The target is transcription elongation factor GreA from the Patescibacteria group.

Target sequence: MEYLTPEGLEKIKKELDYLKNIKRREIAERLRQAISFGDLTENASYREAKEAQSFMEGKIAKLEDLLRNTSVQKKEKTGWVQIGSVVLVSSNSHKEKFEIVGANEGNPIERKISYNSPLGQMLLDKPEGAFVEIDTPSGKVKYKIIKID

Starting binder: GSNLSPEEIEERVQRIKERVKYIMLIFEAPEAAAQAIREFYEELRRRLGNDKERLQAALEDLLEWVFETYPEWERKDIVRAIREAGYRVEML

Modelled complex:
Amino acid sequence: MEYLTPEGLEKIKKELDYLKNIKRREIAERLRQAISFGDLTENASYREAKEAQSFMEGKIAKLEDLLRNTSVQKKEKTGWVQIGSVVLVSSNSHKEKFEIVGANEGNPIERKISYNSPLGQMLLDKPEGAFVEIDTPSGKVKYKIIKID
Amino acid sequence: GSNLSPEEIEERVQRIKERVKYIMLIFEAPEAAAQAIREFYEELRRRLGNDKERLQAALEDLLEWVFETYPEWERKDIVRAIREAGYRVEML
Repeated sequence: MEYLTPEGLEKIKKELDYLKNIKRREIAERLRQAISFGDLTENASYREAKEAQSFMEGKIAKLEDLLRNTSVQKKEKTGWVQIGSVVLVSSNSHKEKFEIVGANEGNPIERKISYNSPLGQMLLDKPEGAFVEIDTPSGKVKYKIIKID
Repeated sequence: GSNLSPEEIEERVQRIKERVKYIMLIFEAPEAAAQAIREFYEELRRRLGNDKERLQAALEDLLEWVFETYPEWERKDIVRAIREAGYRVEML
């Protein structure tokens, strides 16, 4: 069983709706147009459209499977890190803010860490003031939890 | 001129391995890791141009490491990310 935030669940549903109701049609039209040019074995447009179709159908299957195996965890105000928490941590005098998100929702650019990543697992259920240490390729990093939410 | 030495290529391969490890360790974001690999390939291809042997050797090293380190990743997802960058590989 994997856990998502309510926002994460909604994003998956919107993406599925887009893929199933818009993108699938667009790819079907690209295939139809490519077929009208004839020789399919040498048709780059047809090949590209078939690859896009395969990727899209694979993505749909993954997201549907995720929805079948997912429980939604709503954030509650506690003194402990949980899914949905925004955690301010410090490391070597630098402060970083991470949002703890659900499975498959990790995003380095948005500083969102999945609860099931190694760091996410270490942060879960920790109170303010706690320390966690993780071995990175660049060495050990020790985080202190400064503030939750 | 603009070519990379064998040592510079090895350093770049090590750096992308470290970047992939960091992404997975902190965020568990395989799509972001795959994108980083794609960006590495695009940059390396620009620097090595028609030197397909050196380009392929570097990518084989990286891909073997990726599959060994993250056996749960589906090979098709990694191959697709690299293929979208224009790489053609006969190794798998």

All structures and shifts in binding here are computed, not measured.

## Candidate 1

Changing the binder's Y to I at position 22 and F to Y at position 27 is predicted to be very harmful to binding. On the first helix, Y22 only grazes the target, while F27 nestles among target F98, P108, R111, K112 and I113. The variant has no reliable bound arrangement. An added hydroxyl may suit that partly greasy site poorly, but either change could be responsible.

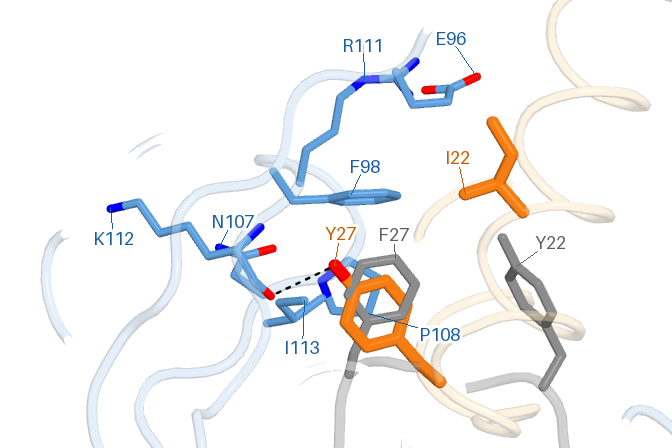
Y to I at position 22 and F to Y at position 27, with old side chains gray, new ones orange, and target residues including F98, P108 and I113 blue. Throughout, dashed lines are the polar contacts of just the one model drawn; a bond that most other predictions lack is treated as absent in the text.

## Candidate 2

Our model estimates that E to I at position 18 diminishes binding. Binder E18 rests against target P137, and with isoleucine the binder cannot be placed confidently. This spot may prefer a polar side chain.

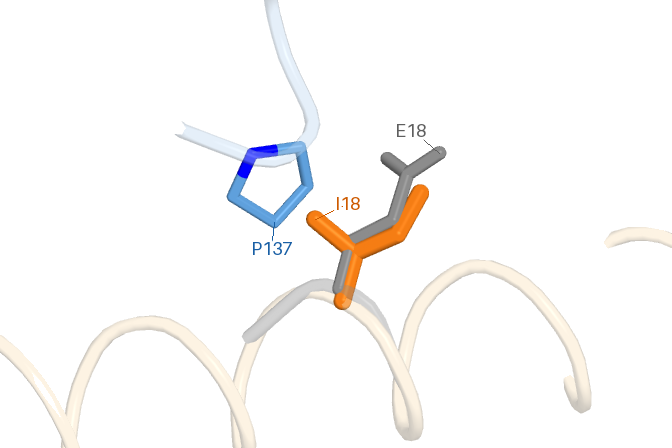
E to I at position 18, overlaid on the earlier pose beside target P137.

## Candidate 3

What K to D at position 76 produces is tighter predicted binding. Neither residue, on the binder's fourth helix, touches the target steadily, so contacts don't explain the gain. Neighboring D77 pairs with target K62, which hints that negative charge suits the area. D76 joins the working design.

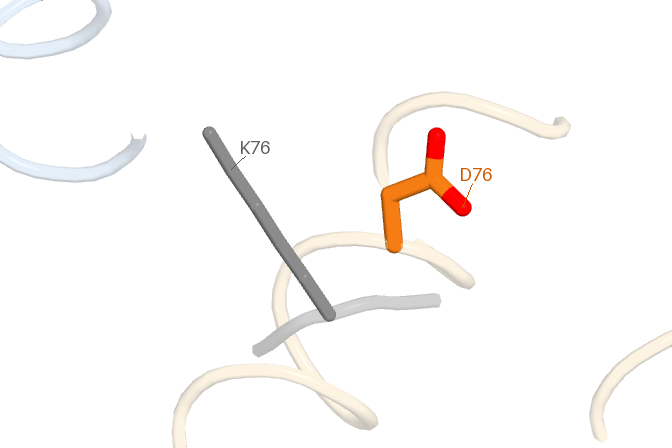
K to D at position 76, with the old binder overlaid on the new pose.

## Candidate 4

Against the working design, the variant with F to K at position 27, R to K at position 83 and E to D at position 84 loses heavily on predicted affinity. Binder R83 forms a salt bridge with target E51, while binder E84 has no regular partner. No convincing complex emerges. Putting a charge in place of the binder's F27 ring is the likeliest cause, though it isn't tested alone.

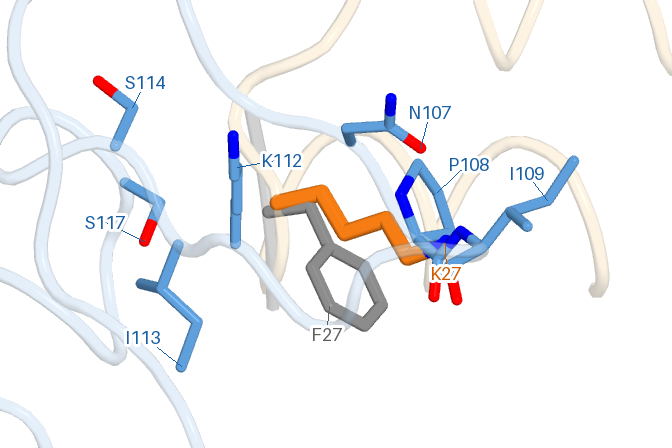
F to K at position 27, overlaid on the earlier pose near target P108, K112 and I113.

## Candidate 5

Consider L to K at position 25 with I to L at position 26, which greatly worsens modelled binding. Binder L25 lies against target P118, I134 and T136, and binder I26 against target I113 and L119. The variant's placement is uncertain. Lysine brings charge to a largely nonpolar patch and leucine branches differently, so either might spoil the fit.

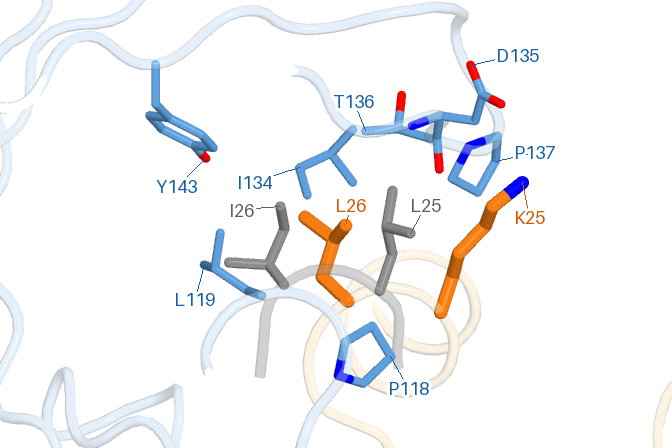
L to K at position 25 and I to L at position 26, near target P118, L119 and I134.

## Candidate 6

For predicted binding, L to F at position 25 with A to I at position 29 is very harmful. Binder A29 sits in a loop against target G106 and P108. Both replacements are hydrophobic but bulkier, and no dependable pose results, suggesting limited room at one or both sites.

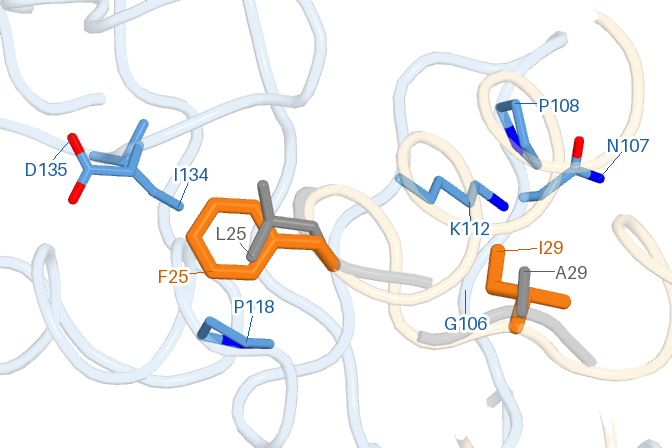
L to F at position 25 and A to I at position 29, overlaid on the earlier pose near target P108, P118 and I134.

## Candidate 7

Our model estimates that A to D at position 32 sharply diminishes binding. A32, on the binder's second helix, touches target P108, and the variant finds no clear fit. A carboxylate probably pays to shed water against that proline ring and gets little back.

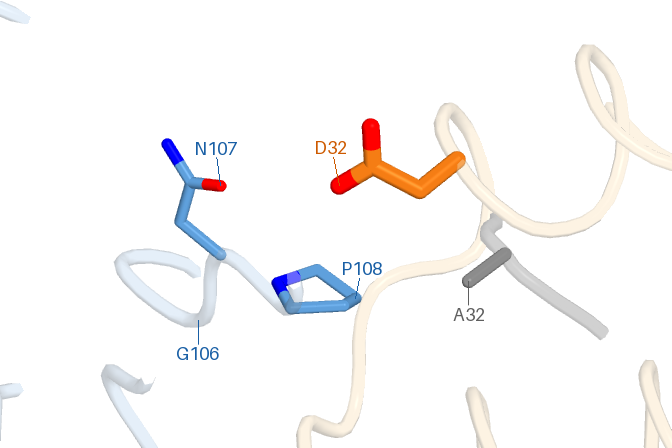
A to D at position 32, near target G106, N107 and P108.

## Candidate 8

What K to L at position 21 produces is much weaker predicted binding. Binder K21 leans on target P137, and leucine leaves the docking unresolved. Leucine could plausibly sit against proline too, so the contact doesn't explain the loss, though its branched shape may matter.

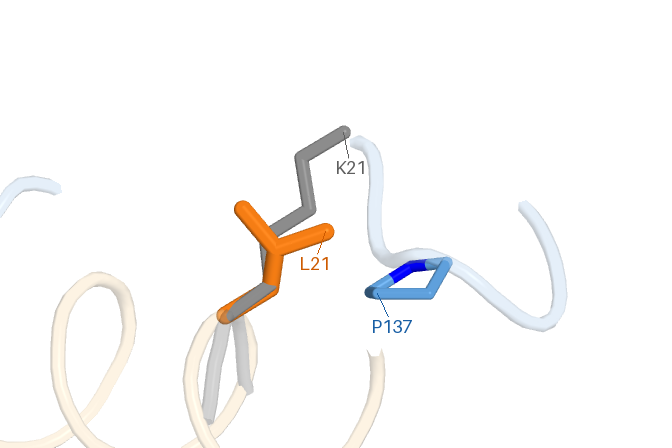
K to L at position 21, overlaid on the earlier pose beside target P137.

## Candidate 9

The variant with F to T at position 27 and R to I at position 83 loses badly to the working design on computed affinity. It has no trustworthy pose. Threonine cannot cover the surface a phenyl ring does, and isoleucine cannot form a salt bridge with target E51. Both losses may contribute.

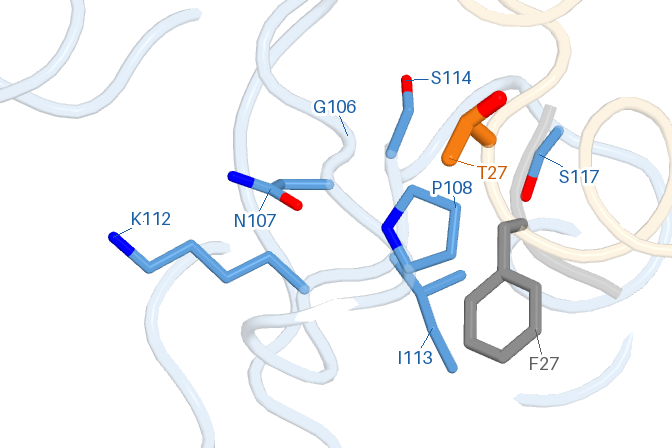
F to T at position 27, near target P108, I113 and S114.

## Candidate 10

Consider I to V at position 26, F to H at position 27 and D to Q at position 77, which together greatly worsen predicted binding. Binder D77 only brushes target K62 in the working design. The model cannot settle on a complex, perhaps because valine and histidine offer less greasy surface around target L119 and F98.

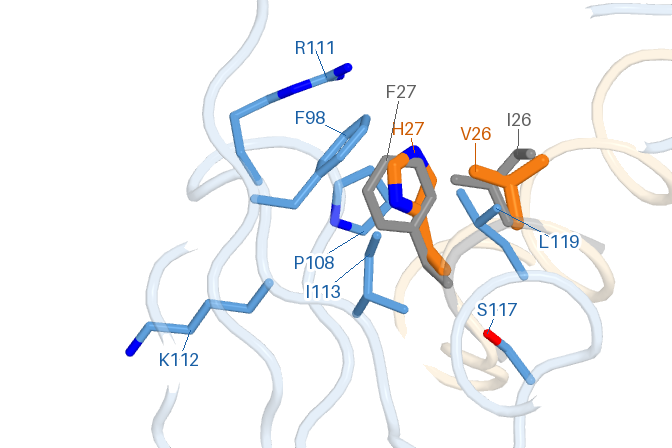
I to V at position 26 and F to H at position 27, overlaid on the earlier pose near target F98, I113 and L119.

## Candidate 11

For modelled binding, I to A at position 23 with A to F at position 29 is very damaging. Both original binder residues touch target P108, and the variant lacks a credible pose. One change may leave a gap beside the proline while the other crowds it.

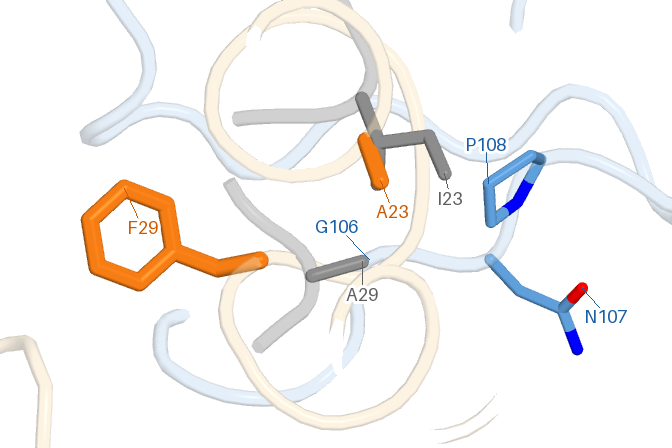
I to A at position 23 and A to F at position 29, overlaid on the earlier pose near target G106, N107 and P108.

## Candidate 12

Our model estimates that E to G at position 28 with R to Y at position 80 boosts binding. Binder E28 contacts target N116 and hydrogen-bonds to the backbone of target S117, whereas glycine merely skims the surface. Binder I26, F27 and A29 also give up some packing. At position 80, tyrosine keeps arginine's contact with target F55.

Glycine may relax the loop, or tyrosine may suit its aromatic neighbor better, but the contacts don't settle it. Both changes enter the working design.

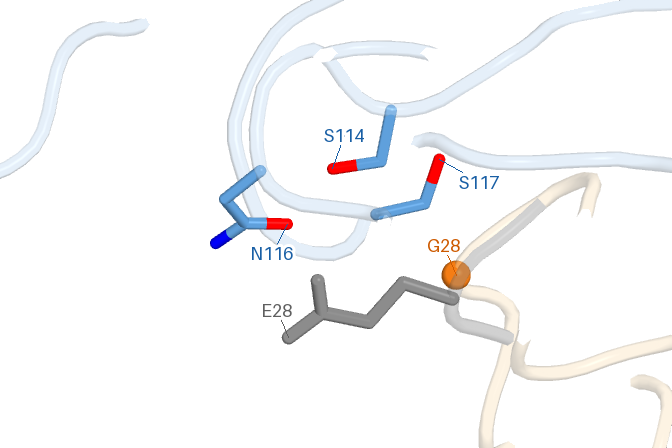
E to G at position 28, near target S114, N116 and S117.

## Candidate 13

What F to D at position 27 produces is far weaker predicted binding. The binder's ring meets target F98, P108, R111 and I113, and aspartate yields no reliable complex. This single change is the clearest sign that the site favors a large hydrophobic group.

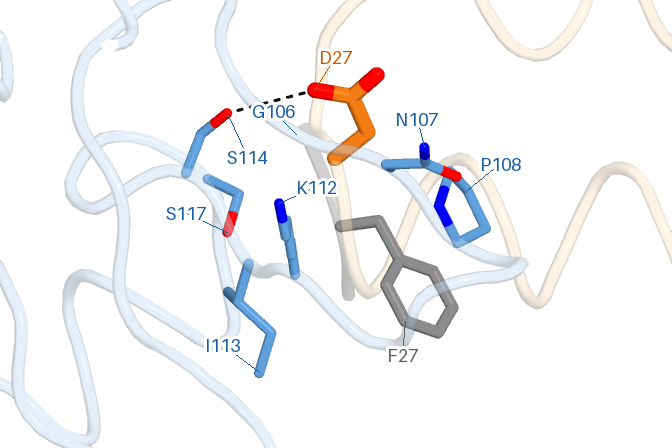
F to D at position 27, near target P108, I113 and S114.

## Candidate 14

Against the working design, L to A at position 59 roughly ties on predicted affinity. Neither residue, on the binder's third helix, has a lasting target contact. Elsewhere, binder Y80 reaches target A52 and binder R83 pairs with target E51, without evident benefit. The working design keeps L59.

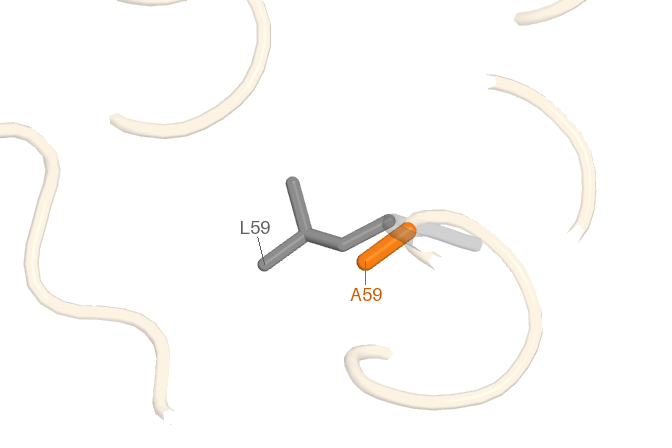
L to A at position 59, with no target residue close enough to draw.

## Candidate 15

Consider L to Q at position 25, A to Q at position 29 and E to K at position 31, which together severely worsen computed binding. Binder E31 pairs with target K59, although it also lies near the like-charged target E15. No clear pose survives. Reversing that charge could hurt, as could placing polar glutamines at two packing sites.

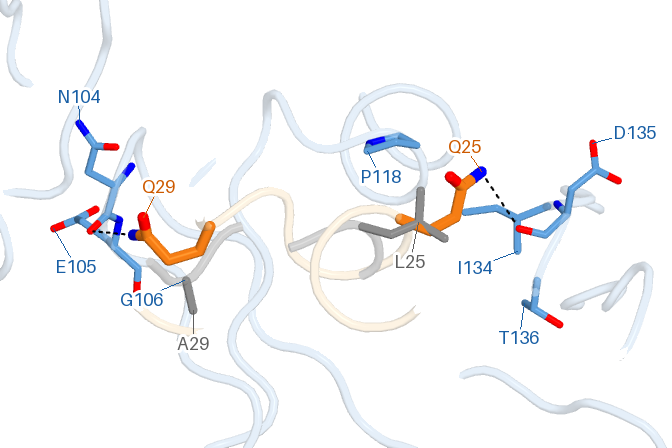
L to Q at position 25 and A to Q at position 29, near target G106, P118 and I134.

## Candidate 16

For predicted binding, combining E to D at position 18, K to A at position 21 and D to E at position 76 is highly beneficial. Binder D18 still rests on target P137, which binder A21 only grazes. The longer E76 forms a salt bridge with target K62, while binder Y80 gains contact with target A52 and binder R83 pairs with target E51.

Glutamate's extra reach is an appealing explanation, but no variant isolates it. All three changes are carried forward.

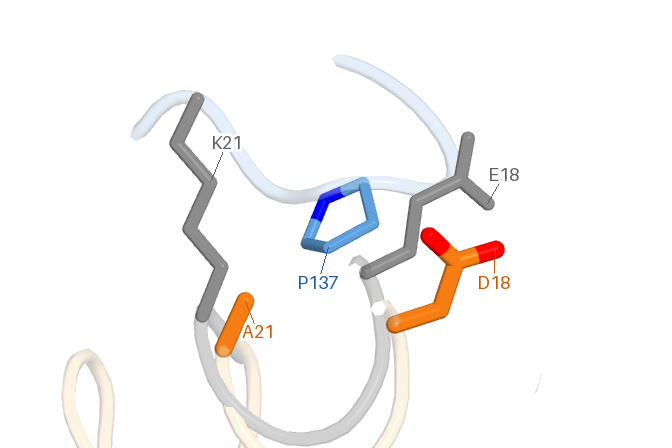
E to D at position 18 and K to A at position 21, beside target P137.

## Candidate 17

Our model estimates that A to E at position 32, R to E at position 83 and E to K at position 90 greatly diminish binding. Binder E32 still touches target P108, but positions 83 and 90 lose their salt bridges to target E51 and R47, respectively. Binder D77 trades target F55 and K59 for K62, and binder W73 loses its backbone hydrogen bond to that lysine. The charge reversals probably unsettle the fourth helix's grip, though E32 may add to the cost.

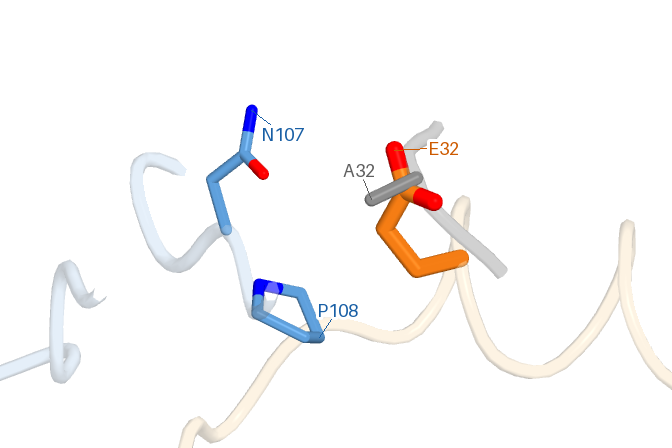
A to E at position 32, near target N107 and P108.

## What GreA wants from a binder

Candidate 16 is the best design overall, with far stronger predicted binding than the start. It carries E to D at position 18, K to A at position 21, E to G at position 28, K to E at position 76 and R to Y at position 80.

Final binder: GSNLSPEEIEERVQRIKDRVAYIMLIFGAPEAAAQAIREFYEELRRRLGNDKERLQAALEDLLEWVFETYPEWEREDIVYAIREAGYRVEML

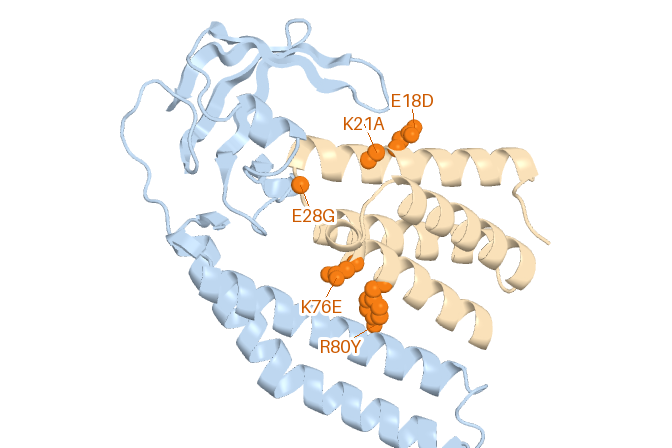
The final complex, with the target pale blue, the binder pale orange and side chains that differ from the start as orange spheres.

The predictions favor a closely fitted hydrophobic patch at the end of the binder's first helix. L25, I26 and F27 cover target F98, I113, P118, L119 and I134, supported by backbone hydrogen bonds. Binder I23, A29 and A32 gather around target P108. Every candidate altering these six positions fares much worse, though most carry several changes. Avoid polar replacements at 25 and 27, bulk at 29 and acids at 32. Nearby, the favored combination has an acid at 18, alanine at 21 and glycine at 28, while isoleucine at 18 and leucine at 21 are disfavored.

Along the fourth helix, the predictions favor complementary charges: binder E76, D77 and E90 face target K62, K59 and R47, and binder R83 faces target E51. Among these pairs, binder Y80 lies against target F55, and binder Y87, never varied here, hydrogen-bonds to target E51. The modelled interface argues for keeping those tyrosines and against reversing the charges at 83 and 90.